# A nanobody against ribosomal protein L25

A tyrosine in a loop, flanked by helices carrying both charged and hydrophobic side chains, marked this site on the 50S ribosomal protein L25 of Buchnera aphidicola. We will follow a nanobody there, comparing each candidate with the best design so far, the reference. All structures and binding effects were computed, and none was measured.

The target sequence: MITLNAIQRYNCGTGYSRRLRKIYHQLPGIIYGVNLIKKPLLISLIHDKVFYLQEKNEFYSEDLLLIVNKNKFFVRVKEIQRHAFKLNILHIDFISIKI

The starting nanobody: EVQLVESGGGLVQAGGSLRLSCAASGRTLEGFLFGWFRQAPGKERTFVARILSPKGLTYYADSVKGRFTISRDNAKNTVYLQMNSLKPEDTAIYYCAALDLKSPSDEFQYWGQGTQVTVSS

Backbone model:
């Protein structure tokens, strides 16, 4: 099962979060279908991991595990937005699935 | 299972240039992110540059943008760091590192032993 680490976007910055931003290009994302109030979960991922995975069929055809600040979410890719001119991803959306 | 060996370090005058090499060996290196880090005496190891194989997507620390260029020779399984306009502040041990992008880890997993770069004024 493909596994990705993510962090919530609007939490207070940590030393870990700051170090990651110095090393890795951050990719904004959203998990839809989370919690009883149906608010989407706003996340940040390591761009280069998603950029590598986006060309793999398994990324789209199989369930994924997202670990967001130690909480586990089983998801499917909903949408990817790519830059028109550069080799990079702008945004990625997921849909949560029940275990 | 991946081994990284740096070379090309040495003593150079300020304003000079130097090219570091990182020879990677082991299994197929498809899906690896390669990076250069550096550590000055008494300081933490800091990020310099990274390159995503095979697409060649690059990213640089602000302190080296426009002066350093990371590149890769796929035929030789070698990653390079071209360092131009060197400053005394660039003096450090330079490390090559690799991350398997299929791994869930956010940390670089494989490290070389380092090569010393000394920039004199």
């Amino acid at each position: 099962m493909i596994t990705l680490n993510a962090i919530q976007r609007y939490n207070c910055g940590t030393g870990y979060s700051r170090r990651l931003r110095k090393i890795y290009h951050q990719l904004p994302g959203i998990i839809y279908g989370v919690n009883l109030i149906k608010k989407p979960l706003l996340i940040s991922l390591i761009h280069d991991k998603v950029f590598y995975l986006q060309e793999k069929n398994e990324f789209y055809s199989e369930d994924l595990l997202l670990i967001v600040n130690k909480n586990k979410f089983f998801v499917r890719v909903k949408e990817i937005q790519r830059h028109a001119f550069k080799l990079n991803i702008l945004h990625i959306d997921f849909i949560s699935i029940k275990i | 299972e991946v081994q990284l060996v740096e070379s090309g370090g040495g003593l150079v005058q300020a304003g000079g240039s130097l090219r570091l090499s990182c020879a990677a060996s082991g299994r197929t290196l498809e899906g690896f992110l390669f990076g250069w880090f550096r550590q000055a005496p008494g300081k933490e190891r800091t990020f310099v540059a990274r390159i995503l194989s095979p697409k060649g997507l690059t990213y640089y620390a602000d302190s080296v943008k426009g002066r350093f260029t990371i590149s890769r020779d796929n035929a030789k399984n070698t990653v390079y760091l071209q360092m131009n306009s060197l400053k005394p502040e660039d003096t450090a041990i330079y490390y090559c590192a690799a991350l398997d992008l299929k791994s869930p880890s956010d940390e670089f997993q494989y490290w070389g032993q380092g090569t010393q770069v000394t920039v004199s004024s």

Numbering runs sequentially along each chain, without an antibody scheme, and makes that tyrosine target Y24. Every change was made in the binder.

1. We begin in CDR2 with R50I and L57G, which sharply reduced predicted binding. R50 had formed a salt bridge with target D48, hydrogen-bonded to the backbone of target I23 and rested on target Y24, while L57 touched target L87. No reliable pose emerged, perhaps because isoleucine cannot make those polar bonds and glycine offers no side chain.

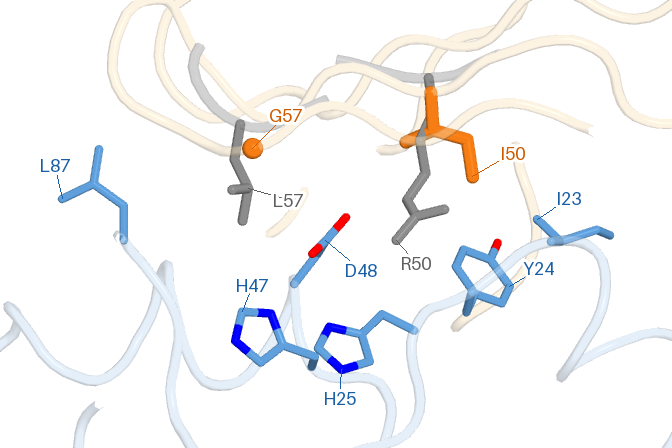
R50I and L57G on the earlier pose near target I23, D48 and L87, with old side chains gray, new ones orange and target residues blue. Each close-up shows one of several predicted models, with close polar atoms joined by dashes; the description keeps to bonds found in a majority of the models.

2. E30H in CDR1 and L99A in CDR3 were predicted to be very harmful. E30 had bonded to target Y52 and K56, and L99 had leaned on target Y24. Losing a negative charge and some hydrophobic bulk may explain why the candidate could not be placed with confidence.

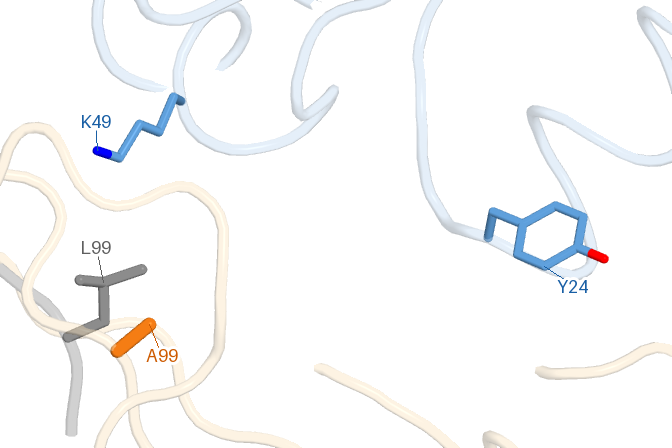
L99A beside target Y24 and K49.

3. With S105N and F108Q in CDR3, predicted binding was greatly reduced. S105 had bonded to target K49 through its backbone, and F108 had lain against target Y24. Glutamine is plausibly a poor substitute for that aromatic partner, but the pose was uncertain and neither change was tested alone.

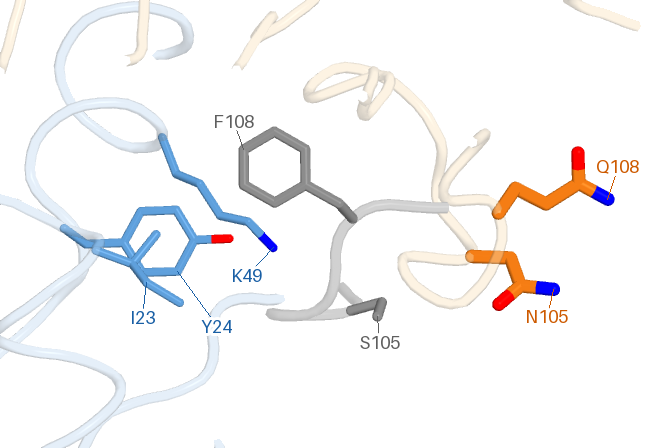
S105N and F108Q on the earlier pose, with target I23, Y24 and K49.

4. Next came S53A in CDR2 and K102E in CDR3, and predicted binding was improved. K102 had simply rested on target Y52. Glutamate kept that contact, added a hydrogen bond to it and formed a salt bridge with target K56. Position 53 made no lasting contact either way, so the charge reversal is the likelier cause. Both changes entered the reference.

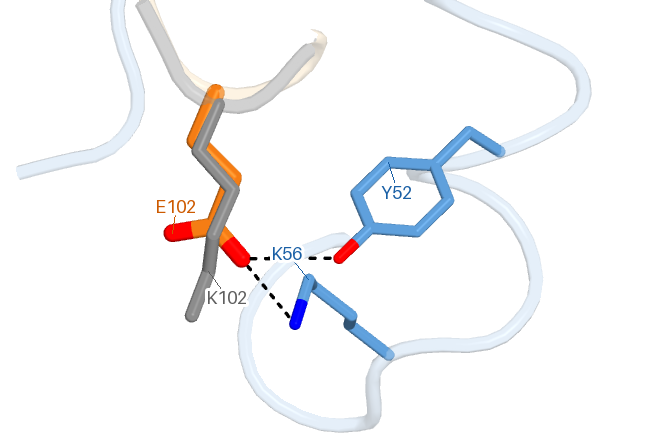
K102E with target Y52 and K56.

5. L33Y in CDR1, with E102N, P104K and D106N in CDR3, reduced predicted binding severely. L33 had touched target Y24, and P104 target T3, while E102 and D106 paired with target K56 and K49. Neutralizing both acids and adding a lysine probably suited this positive patch badly, though there was no dependable pose to inspect.

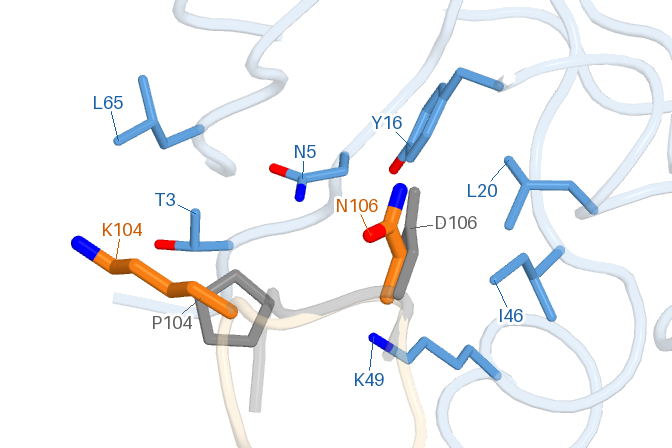
D106N and P104K on the earlier pose, near target T3, N5, Y16 and K49.

6. The prediction for R50P in CDR2 and S103N in CDR3 was strongly harmful. R50 had bridged target I23 and D48, and the S103 backbone had bonded to target K49. The new pose was unresolved, but proline lacks arginine's hydrogen-bond donors and may also distort the backbone.

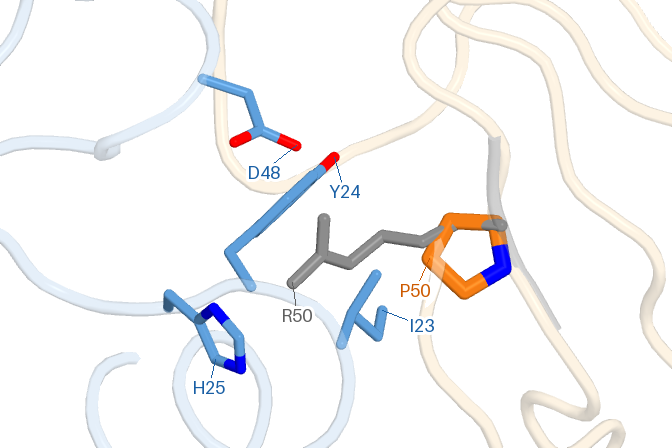
R50P on the earlier pose, facing target I23, Y24 and D48.

7. L52F and L57R, both in CDR2, improved predicted binding. Phenylalanine lay against target D48 and F51 as leucine had. At 57, hydrophobic contacts with target F51 and L87 gave way to a salt bridge with target D48, a plausible source of the gain. This candidate became the reference.

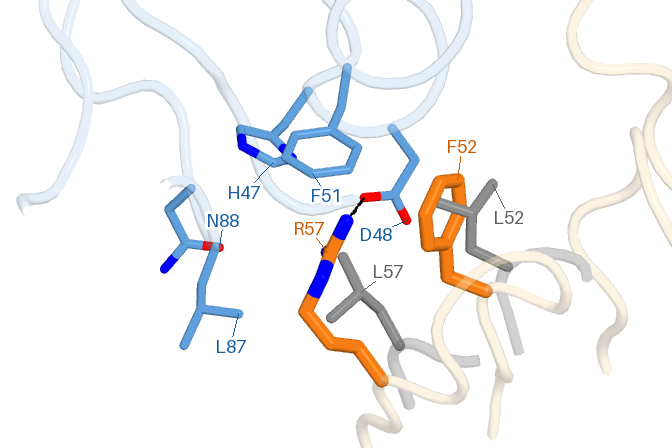
L57R and L52F among target D48, F51 and L87.

8. R50Y in CDR2 and L101I in CDR3 brought a large reduction in predicted binding. L101 had fitted against target D48, K49 and Y52, where isoleucine's earlier branching might sit poorly. Tyrosine also could not reproduce the salt bridge from R50 to target D48. Without a trustworthy pose, both explanations remained tentative.

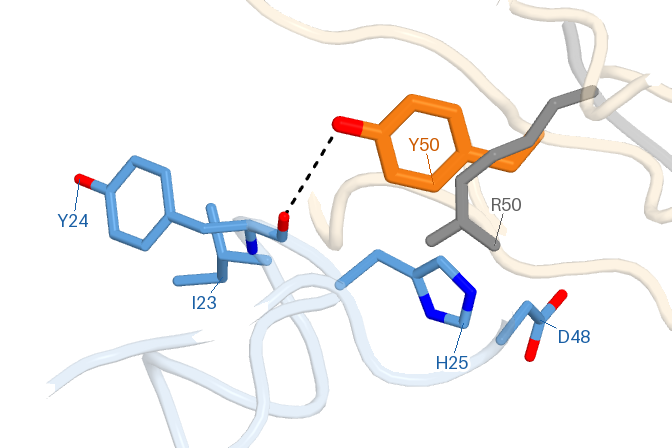
R50Y beside target I23, Y24 and D48.

9. Combining R50K and Y59W in CDR2 with S103G and E107Y in CDR3 was predicted to be highly harmful. Lysine kept the charge that had faced target D48, but tyrosine removed the one paired with target R19. Y59 had only grazed target K22, and glycine may have loosened the backbone that bonded to target K49. No clear pose helped to separate these effects.

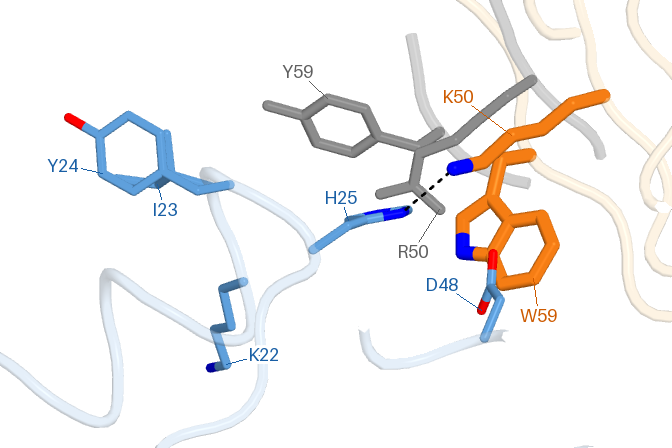
R50K and Y59W near target K22, I23, Y24 and D48.

10. Under L33S in CDR1 and F108Y in CDR3, predicted binding was reduced. Both old residues had touched target Y24. The new tyrosine still did, whereas serine bonded to target D48 instead. Meanwhile binder R50 lost its hold on target I23 and Y24, and framework F47 left target I23. The new polar bonds apparently did not repay those losses.

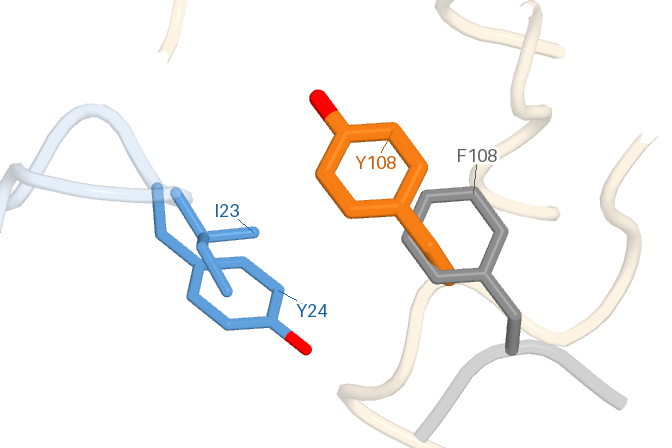
F108Y with target I23 and Y24.

11. R50H, F52L and P54N in CDR2, plus P104V in CDR3, were predicted to be helpful. Histidine gave up the salt bridge to target D48 but kept the bond to the backbone of target I23. Binder R57 gained contacts with target H25, H47 and L87, and its pairing with target D48 may have made a charge at 50 dispensable. The restored L52 still met target F51, N54 only brushed target Y52 where proline had packed, and V104 preserved the backbone bonds to target N5 and K49. No single change could be credited, and all four were carried forward.

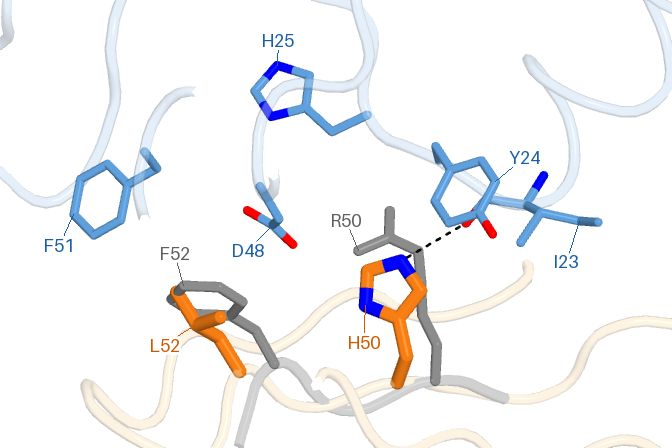
R50H and F52L near target I23, D48 and F51.

12. Y59F in CDR2 and D106G in CDR3 left predicted binding far lower. D106 had tied together target Y16, Y24 and K49, and glycine kept none of these bonds. The nanobody shifted, with residue 59 moving from target I23 and Y24 toward target H47, D48 and F51. Loss of the aspartate anchor seemed the likelier cause.

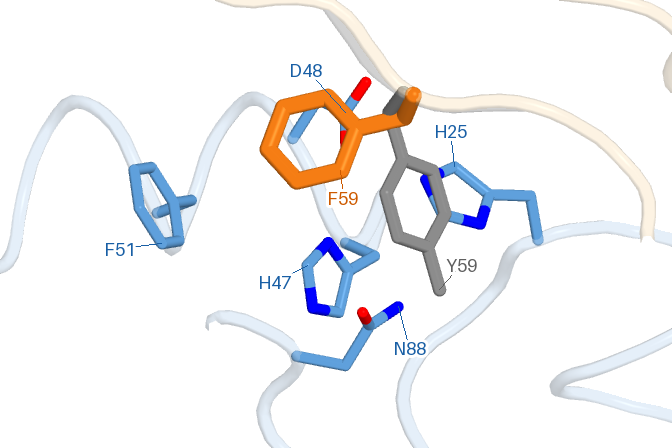
Y59F with the old binder laid onto the new pose, near target H25, H47, D48 and F51.

13. In CDR1, E30R and G31V left predicted binding essentially unchanged. By now E30 had no persistent target contact, and arginine found none. Valine sat against target Y52, which glycine had merely skimmed, but the added contact brought no evident benefit. The reference stayed.

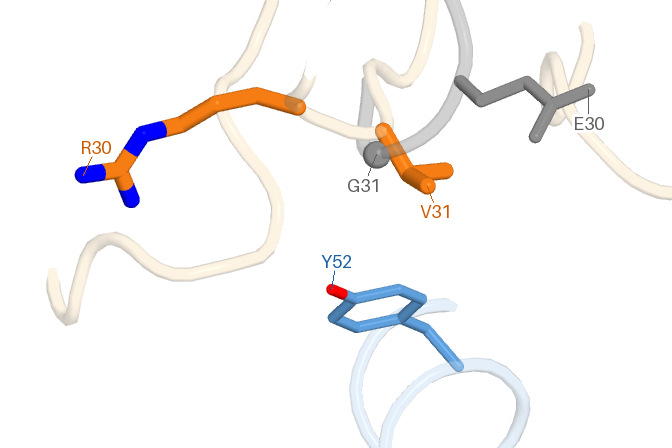
G31V and E30R with target Y52.

14. Y59D in CDR2, with V104T, S105N and D106N in CDR3, was predicted to do great harm. The Y59 ring had covered target I23, Y24 and H25, while binder residues 104 to 106 all bonded to target K49. Removing the ring and the charge at 106 could each explain why no convincing pose was found.

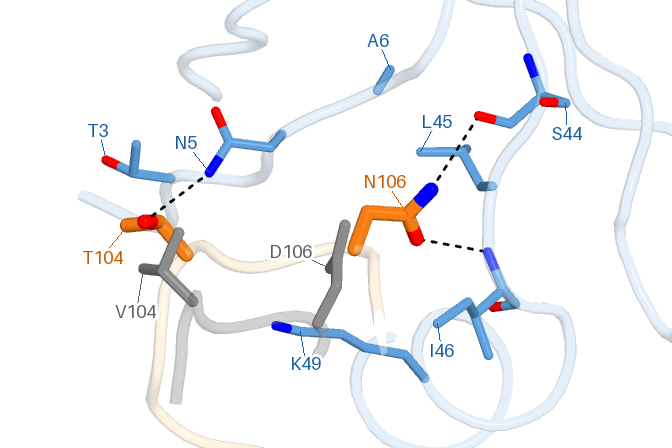
D106N and V104T among target T3, N5, I46 and K49.

15. Y59F in CDR2 and L99I in CDR3 were predicted to be harmless, without a clear gain. Phenylalanine kept the contacts with target I23, Y24 and H25, while isoleucine drew back from target Y24 and K49. The hydroxyl at 59 thus looked dispensable, which points to D106G as the problem in candidate 12. Neither change was adopted.

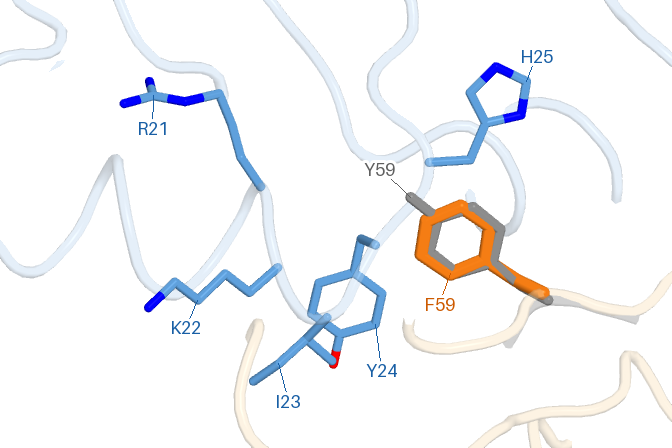
Y59F beside target I23, Y24 and H25.

16. With Y59W in CDR2 and S103H in CDR3, predicted binding dropped steeply. Y59 had lain across target I23, Y24 and H25, and the S103 backbone had bonded to target K49. Either larger ring might have crowded the interface, but the pose was too uncertain to tell.

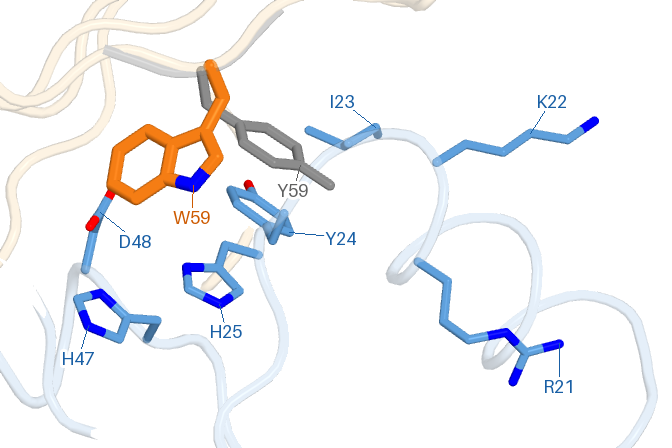
Y59W on the earlier pose, near target I23, Y24 and H25.

The best design was candidate 11, with predicted binding greatly improved over the start and a confidently modelled interface. It carried R50H, S53A, P54N, L57R, K102E and P104V, with position 52 back at leucine.

Its sequence: EVQLVESGGGLVQAGGSLRLSCAASGRTLEGFLFGWFRQAPGKERTFVAHILANKGRTYYADSVKGRFTISRDNAKNTVYLQMNSLKPEDTAIYYCAALDLESVSDEFQYWGQGTQVTVSS

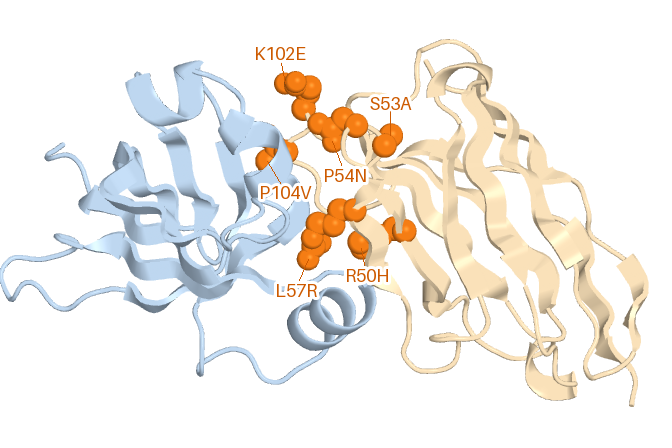
The whole final complex, with the target pale blue, the binder pale orange and side chains that differ from the start as orange spheres.

So what did this target want? The predictions favored hydrophobic cover for target I23 and Y24, supplied by binder L33, F37, F47, L99 and F108, with tyrosine or phenylalanine at 59. Around that patch they favored complementary charges: binder D106 for target K49, E102 for target K56, E107 for target R19 and R57 for target D48. Binder position 50 suited a side chain that could bond to the backbone of target I23, either arginine or, alongside R57, histidine. Binder residues 103 to 105 worked mainly through their backbone, with proline or valine accepted at 104.

The predictions argued against removing the CDR3 acids, replacing the hydrophobic cover with small or polar residues, or putting tryptophan at 59. Candidates that replaced S103 or S105, or put isoleucine, proline, tyrosine or lysine at 50, also fared poorly. Because every candidate combined changes, these cautions apply more firmly to the combinations than to any one substitution.